Mutational analysis of a minibinder against a bacterial HEPN domain-containing protein

The binder covers a two-part surface on its target, a bacterial HEPN domain-containing protein. One part is mostly helical and mixes leucines and aromatic residues with asparagines. The other is a loop rich in proline, lysine and glutamate at the C-terminal end of the sequence shown.

Target sequence: MNFEEAIKLCHEKDPRYSPQSYHLVRMALDAAQKQVHGEEKKGSKKTNRHVTGKELLEGFRQHTLETYGPLSFALLNNWGIKKSVDVGNIVFNIIDTKLFGRSAEDQIEDFVNIYDFKEAFLKPFEPKEKYPKP

Starting design, a helical minibinder of 92 residues: DKELLKELIEIYIRMVYYYFKGDEKSARKALRKMQRFLKKNREELKEVFKEEYSEDEFESYIDFILNNDEPDEKLVYDLSWIIKKAEKLLRR

Co-folded model of the target and the binder:
């Protein structure tokens, strides 16, 4: 089963999250693994590339801002990702398709209230002046 | 063309920020500025976006934006895709 097929199954089971949200979380996982464990060497055996929920959520924050910048909050909100626990729900939905492996350390509680989404994705784009000069 | 795209993006950023902060007055001002900007630059914007949208598609988006009385989540989301294309064109 490829990732696109897994997304379809996840969306049918859990319509809260758009297909775009699954693509974003997958890319965020790759970014988090790279940040925590360094670049994956070609041909190397993956032995322990696990990241914690907090590490994934920091990778998610950085990757989303890098990819979508000022669009981030509007896109996430429309896609159903409104709180950090939503990222966790998406992760566990993907795990349930057997496409990703599960660590014994993976718990949804690790995704709850890790940071505020308006602070992460809206505040960086606060205009310096409340009203633009004429 | 690059200055036109930068201004379009700046107006959007103000609209989305104030909309999600709950500042209805500032969000509405940003929408009105977007509408004035689109009216003033209609023909130039059609040319800039010609590779991304057919003329009819782009005209429909402009008319949709011009006919909105209030910023809302649907408007902000639909605009985000136009802005993403604007960012793509700006980097070219």
């Amino acid at each position: 089963m490829n990732f696109e097929e897994a997304i379809k199954l996840c969306h049918e089971k859990d319509p809260r999250y758009s297909p775009q949200s699954y693509h974003l979380v997958r890319m965020a996982l790759d970014a988090a693994q790279k940040q925590v464990h360094g670049e994956e060497k070609k041909g190397s055996k993956k032995t322990n590339r696990h990241v914690t929920g907090k590490e994934l959520l920091e990778g998610f924050r950085q990757h989303t801002l890098e990819t979508y910048g000022p669009l981030s909050f509007a896109l996430l909100n429309n896609w159903g990702i409104k709180k950090s626990v939503d990222v966790g729900n998406i992760v566990f939905n993907i795990i349930d398709t057997k496409l990703f492996g599960r660590s014994a350390e993976d718990q949804i509680e690790d995704f709850v209230n890790i940071y505020d989404f308006k602070e992460a994705f809206l505040k960086p784009f606060e205009p310096k002046e409340k009203y633009p000069k004429p | 063309d690059k200055e036109l795209l930068k201004e379009l993006i700046e107006i959007y950023i103000r609209m989305v920020y104030y909309y999600f902060k709950g500042d209805e007055k500032s969000a509405r001002k940003a929408l009105r500025k977007m509408q004035r900007f689109l009216k003033k630059n209609r023909e130039e914007l059609k040319e800039v976006f010609k590779e991304e949208y057919s003329e009819d598609e782009f005209e429909s988006y402009i008319d949709f934006i011009l006919n909105n009385d209030e910023p809302d989540e649907k408007l902000v989301y639909d605009l985000s895709w136009i802005i993403k294309k604007a960012e793509k064109l700006l980097r070219r």

All structures and binding outcomes here are computed predictions, and none is a measurement. Each variant is made from, and compared with, the best design so far, and mutations always refer to the binder.

1. Y12K and Y18R replace two helix 1 tyrosines with cations. Y12 rests on target L71, while Y18 lies against target P127 and K130 and hydrogen-bonds to the latter's backbone. Predicted affinity decreases sharply, and the starting design is kept. The variant cannot be placed reliably, perhaps because flexible charged chains substitute poorly for rings against leucine and proline.

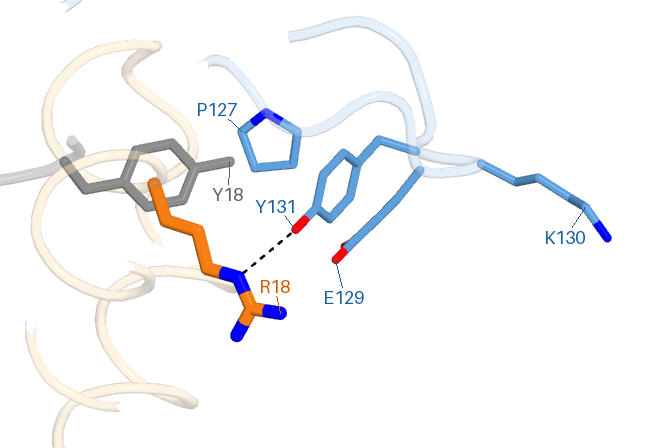
Y18R with target P127, E129, K130 and Y131, showing the old side chain in gray, the new in orange and target residues in blue. Dashes in these pictures mark polar contacts in a single prediction; some don't hold up in repeat predictions, and the text doesn't count them.

2. R14N shortens a helix 1 arginine that touches target P127 and P132 and hydrogen-bonds to the backbone of E129 and K130. W81L replaces a helix 4 tryptophan lying against target L75 and W79. Carrying both, the binder is predicted to bind worse than the starting design. N14 touches target P127 and Y131 without those hydrogen bonds, and L81 makes no lasting contact. Either loss could be responsible.

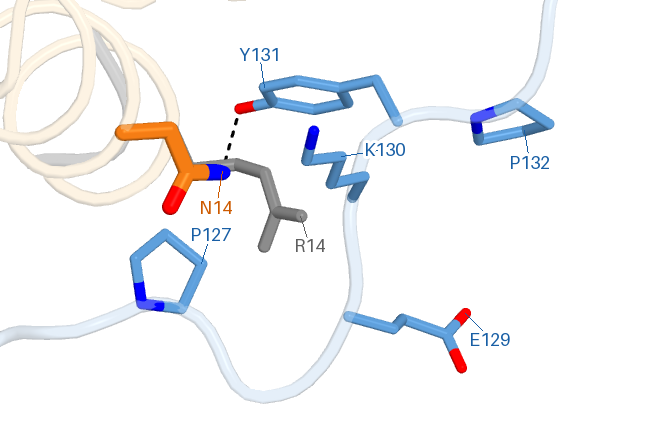
R14N with target P127 and E129 to P132.

3. I13P and F20M alter helix 1, where I13 meets target P70, and F20 sits among target F73, A74, N77 and L122, its backbone hydrogen-bonded to K118. The pair amounts to a large predicted loss for binding, and no dependable binding mode emerges. Proline, lacking an amide hydrogen, probably disturbs the helix, although methionine may contribute.

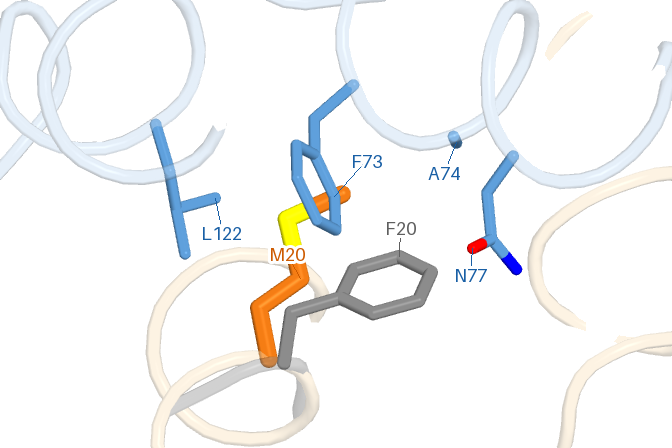
F20M, laid onto the earlier design's pose, with target F73, A74, N77 and L122.

4. V16P changes a helix 1 residue that grazes target P70, A74 and L122, and Y18Q removes the ring beside target P127 and K130. In their presence, modelled binding appears greatly diminished. The binder's position is uncertain, so helix distortion and lost aromatic packing remain only plausible causes.

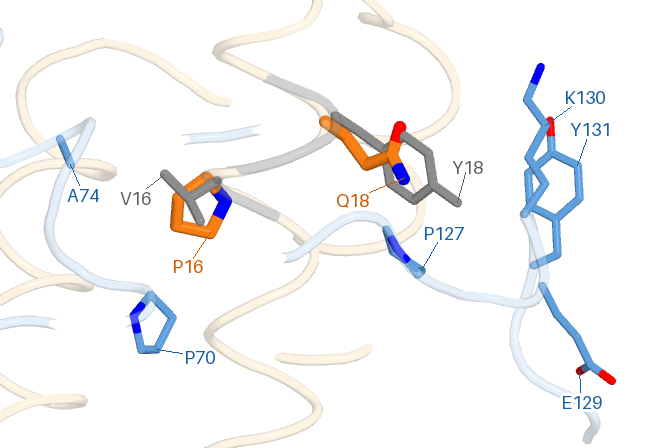
Y18Q and V16P, laid onto the earlier design's pose, with target P70, A74, P127 and E129 to Y131.

5. Y18L exchanges the same ring for an aliphatic group, while D23Y replaces a loop aspartate that forms a salt bridge with target K130. Predicted affinity falls steeply, and no reliable complex results. Hydrophobicity alone may be insufficient at position 18, or the charge pair may matter.

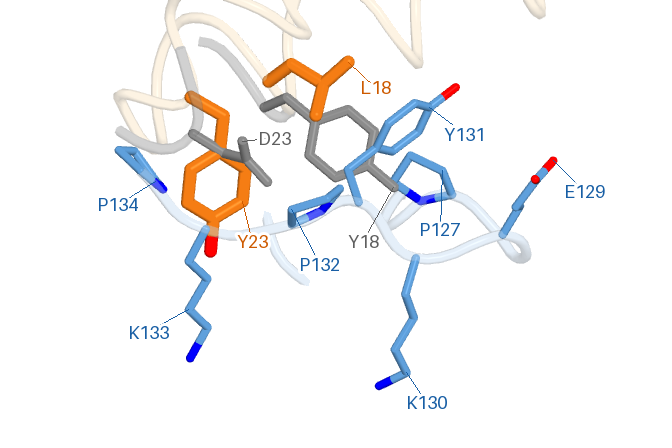
Y18L and D23Y with target P127 and E129 to P134.

6. Y17W enlarges a helix 1 ring that contacts target L122, E126 and P127, and D23P removes the charged partner of target K130. With these mutations, the binder is expected to bind far worse than the starting design. W17 also reaches target K123, but P23 makes no stable contact, Y18 loses its packing against the target loop, and F20 leaves target L122. The larger ring or stiffer loop may displace these neighbours.

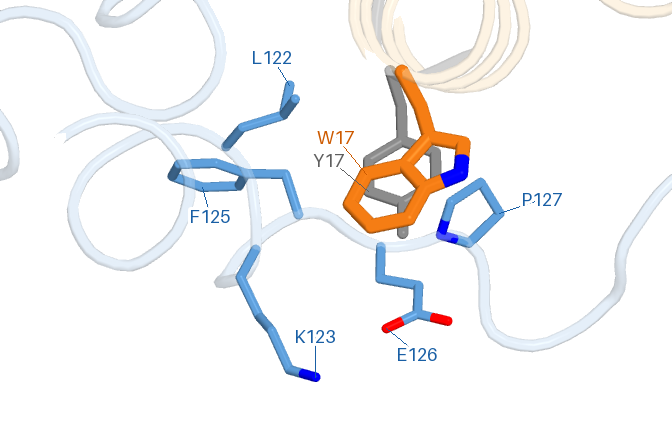
Y17W with target L122, K123, F125, E126 and P127.

7. K21E reverses a helix 1 charge beside target L122, and A30L enlarges a helix 2 residue with no persistent target contact. The pair counts as a predicted gain for binding, and both are carried forward. E21 still touches target L122 and L30 now meets target Y131, although Y18 loses its hydrogen bond. Leucine plausibly gives the target's ring a nonpolar support, while glutamate may suit the nearby target lysines.

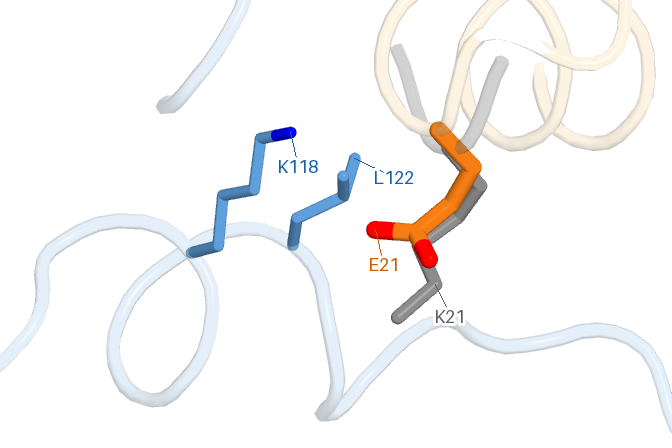
K21E with target K118 and L122.

8. In helix 1, I13V trims the side chain against target P70, and V16F enlarges one that lightly touches target A74 and L122. With both present, computed binding appears much weaker. V13 retains its contact, and F16 engages target P70, F73, A74 and L122. These contacts do not explain the decline, though phenylalanine might crowd the site that binder F20 occupies.

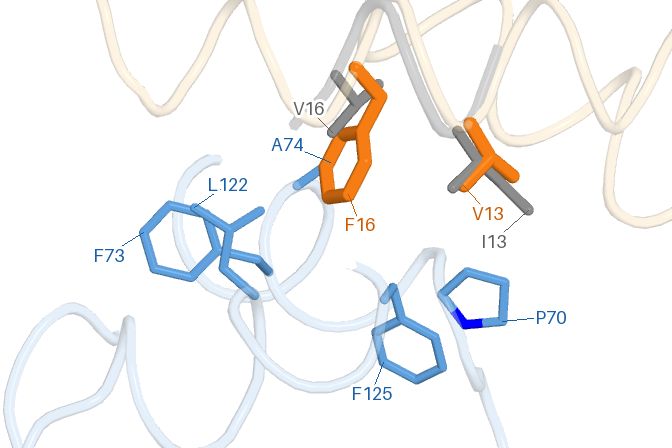
V16F and I13V with target P70, F73, A74, L122 and F125.

9. E10R reverses a helix 1 charge at the edge of target P132, and E73M replaces a helix 4 glutamate hydrogen-bonded to target N77. Relative to the best design so far, predicted affinity decreases greatly. R10 holds no contact, while M73 lies against target A74, N77 and N78. Added positive charge near the lysine-rich loop may be unfavourable, as may methionine beside polar amides.

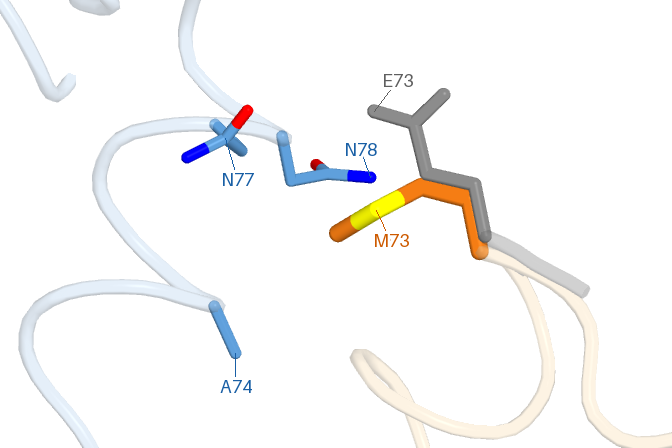
E73M with target A74, N77 and N78.

10. Y17A removes the ring spanning target L122, E126 and P127, and E87D shortens a helix 4 residue that skims target P70 and L71. Carrying these, the binder is predicted to bind far worse than the best design so far. Its placement is unresolved. Loss of the ring seems the likelier cause, but the mutations are not separated.

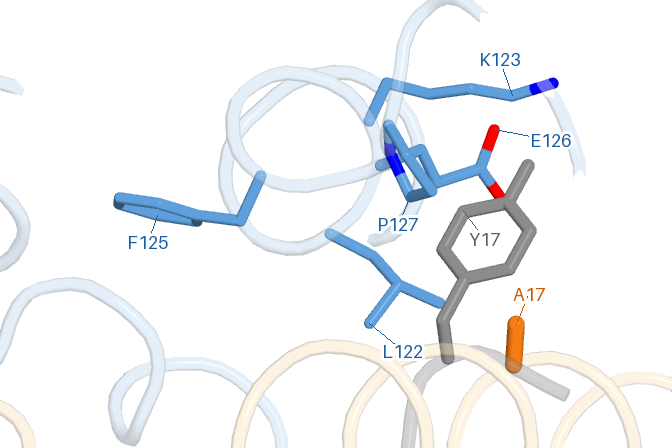
Y17A with target L122, K123, F125, E126 and P127.

11. E7Y changes a helix 1 residue lacking any regular target contact, and S80A removes a helix 4 hydroxyl marginally touching target L71 and L75. Together they represent a predicted improvement in binding, and both are retained. Y7 lies along target P132, K133 and P134, A80 meets target L75, and binder K33 gains contact with target Y131. Tyrosine probably suits the proline rings, and alanine the leucine surface, although their shares are unknown.

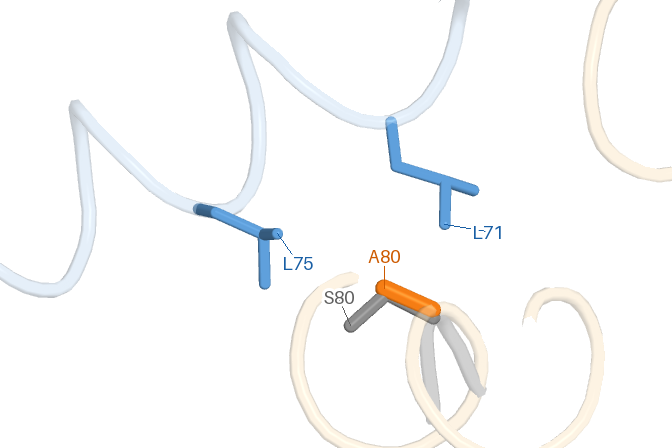
S80A with target L71 and L75.

12. F20M replaces the ring among target F73, A74, N77 and L122, and K84M neutralises a helix 4 lysine lying against target Y68 and L71. In their presence, modelled binding appears strongly reduced. Both methionines keep those neighbours, but hydrogen bonds to target K118 and N77 disappear, and binder W81 and I83 lose target L75 and L71, respectively. Binder Y17 gains target F125, suggesting that the interface shifts as helix 4 loosens.

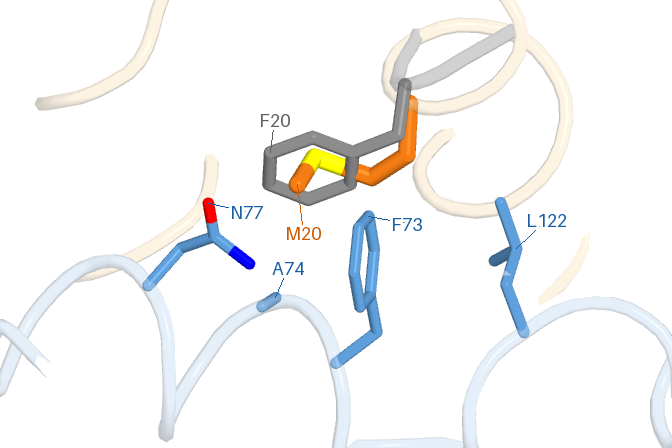
F20M with target F73, A74, N77 and L122.

13. R14Y replaces the arginine that now contacts target P127 and K130 to P132 and hydrogen-bonds to the E129 backbone. E73N shortens the partner of target N77. Predicted affinity is roughly maintained, and neither mutation is adopted. Y14 covers the same stretch without the hydrogen bond, and N73 only brushes target N77. Gains may offset losses: binder Y18 recovers its hydrogen bond but loses packing, and target P132 exchanges binder Y7 for L30.

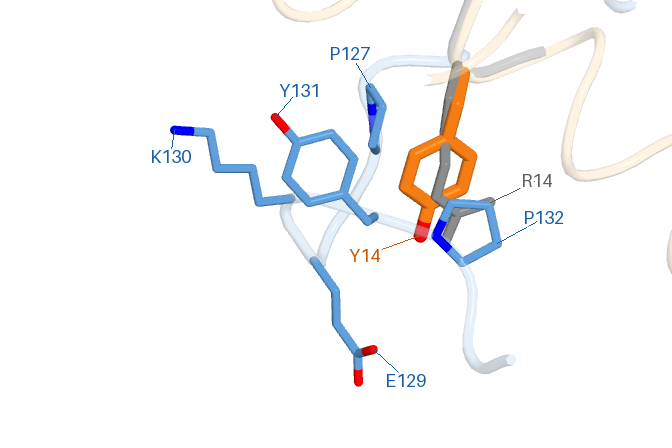
R14Y with target P127 and E129 to P132.

14. Y7N removes the ring along target P132 to P134, and F20D puts a carboxylate in place of the ring among target F73, A74, N77 and L122. So altered, the binder is expected to bind far worse than the best design so far. No trustworthy arrangement is found. Burying a charge in a largely nonpolar site is probably costly, and lost proline packing may add to the penalty.

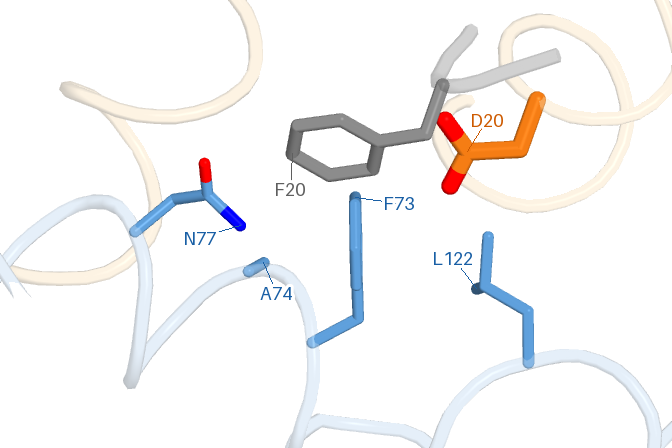
F20D with target F73, A74, N77 and L122.

15. In helix 4, V76H changes a residue in slight contact with target A74, and W81I replaces the indole against target L75 and W79. This combination is a large predicted setback for binding. H76 remains peripheral, I81 makes no sustained contact, and binder E73 and Y77 lose their hydrogen bonds to target N77 and W79. As with leucine earlier, a smaller aliphatic group at position 81 seems unable to reach the target.

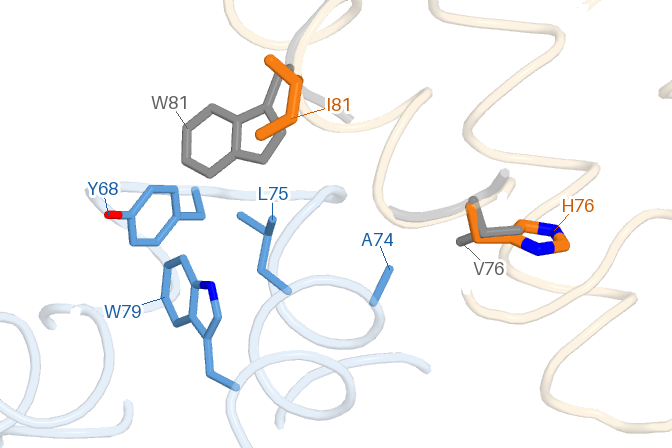
W81I and V76H with target Y68, A74, L75 and W79.

16. R14Y again replaces the arginine along the target loop, now with L30A, which shortens the side chain against target Y131. With both present, predicted binding appears diminished, and the variant is set aside. Y14 keeps the loop packing without the hydrogen bond, A30 scarcely reaches target Y131, and binder S26 loses packing against target K130. Since R14Y is tolerated alongside E73N, the missing leucine is the likelier cause.

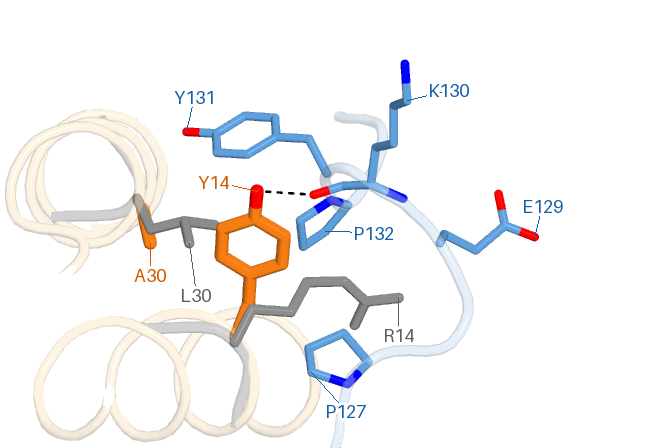
R14Y and L30A with target P127 and E129 to P132.

The best design overall is variant 11, which carries E7Y, K21E, A30L and S80A. It has a confidently modelled interface and is predicted to bind far better than the starting design.

Final sequence: DKELLKYLIEIYIRMVYYYFEGDEKSARKLLRKMQRFLKKNREELKEVFKEEYSEDEFESYIDFILNNDEPDEKLVYDLAWIIKKAEKLLRR

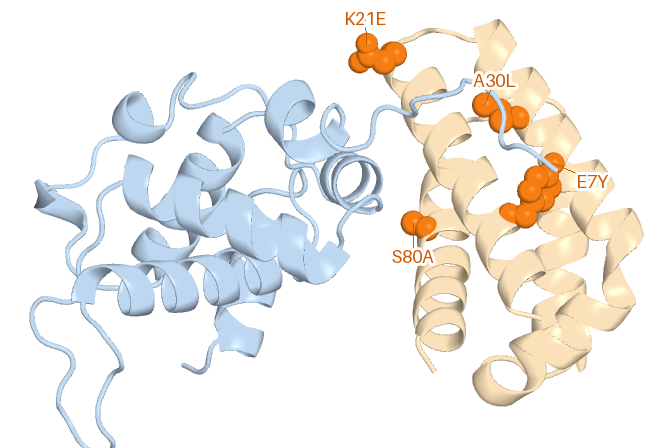
The final complex, with the target in pale blue, the binder in pale orange and side chains that differ from the start as orange spheres.

Against the target's helical surface, the predictions favour aromatic side chains on the binder: F20 among target F73, A74 and L122, Y17 between target L122 and the loop, and Y77 and W81 over target L75 and W79. Binder Y12, I13, I83 and K84 cover target P70 and L71, with a small nonpolar residue at position 80 beside target L75.

Along the target loop, they favour tyrosines at binder positions 7 and 18 against the prolines, leucine at 30 against target Y131, and a large residue at 14, where arginine serves and tyrosine appears tolerable. The preferred design is also acidic at positions 21 and 23, the latter pairing with target K130.

The predictions disfavour variants that put proline in helix 1, remove the interface rings, add bulk at position 16 or place charge at position 20, and extra contacts alone do not ensure a gain. Because every variant carries two mutations, these preferences for individual positions remain inferences.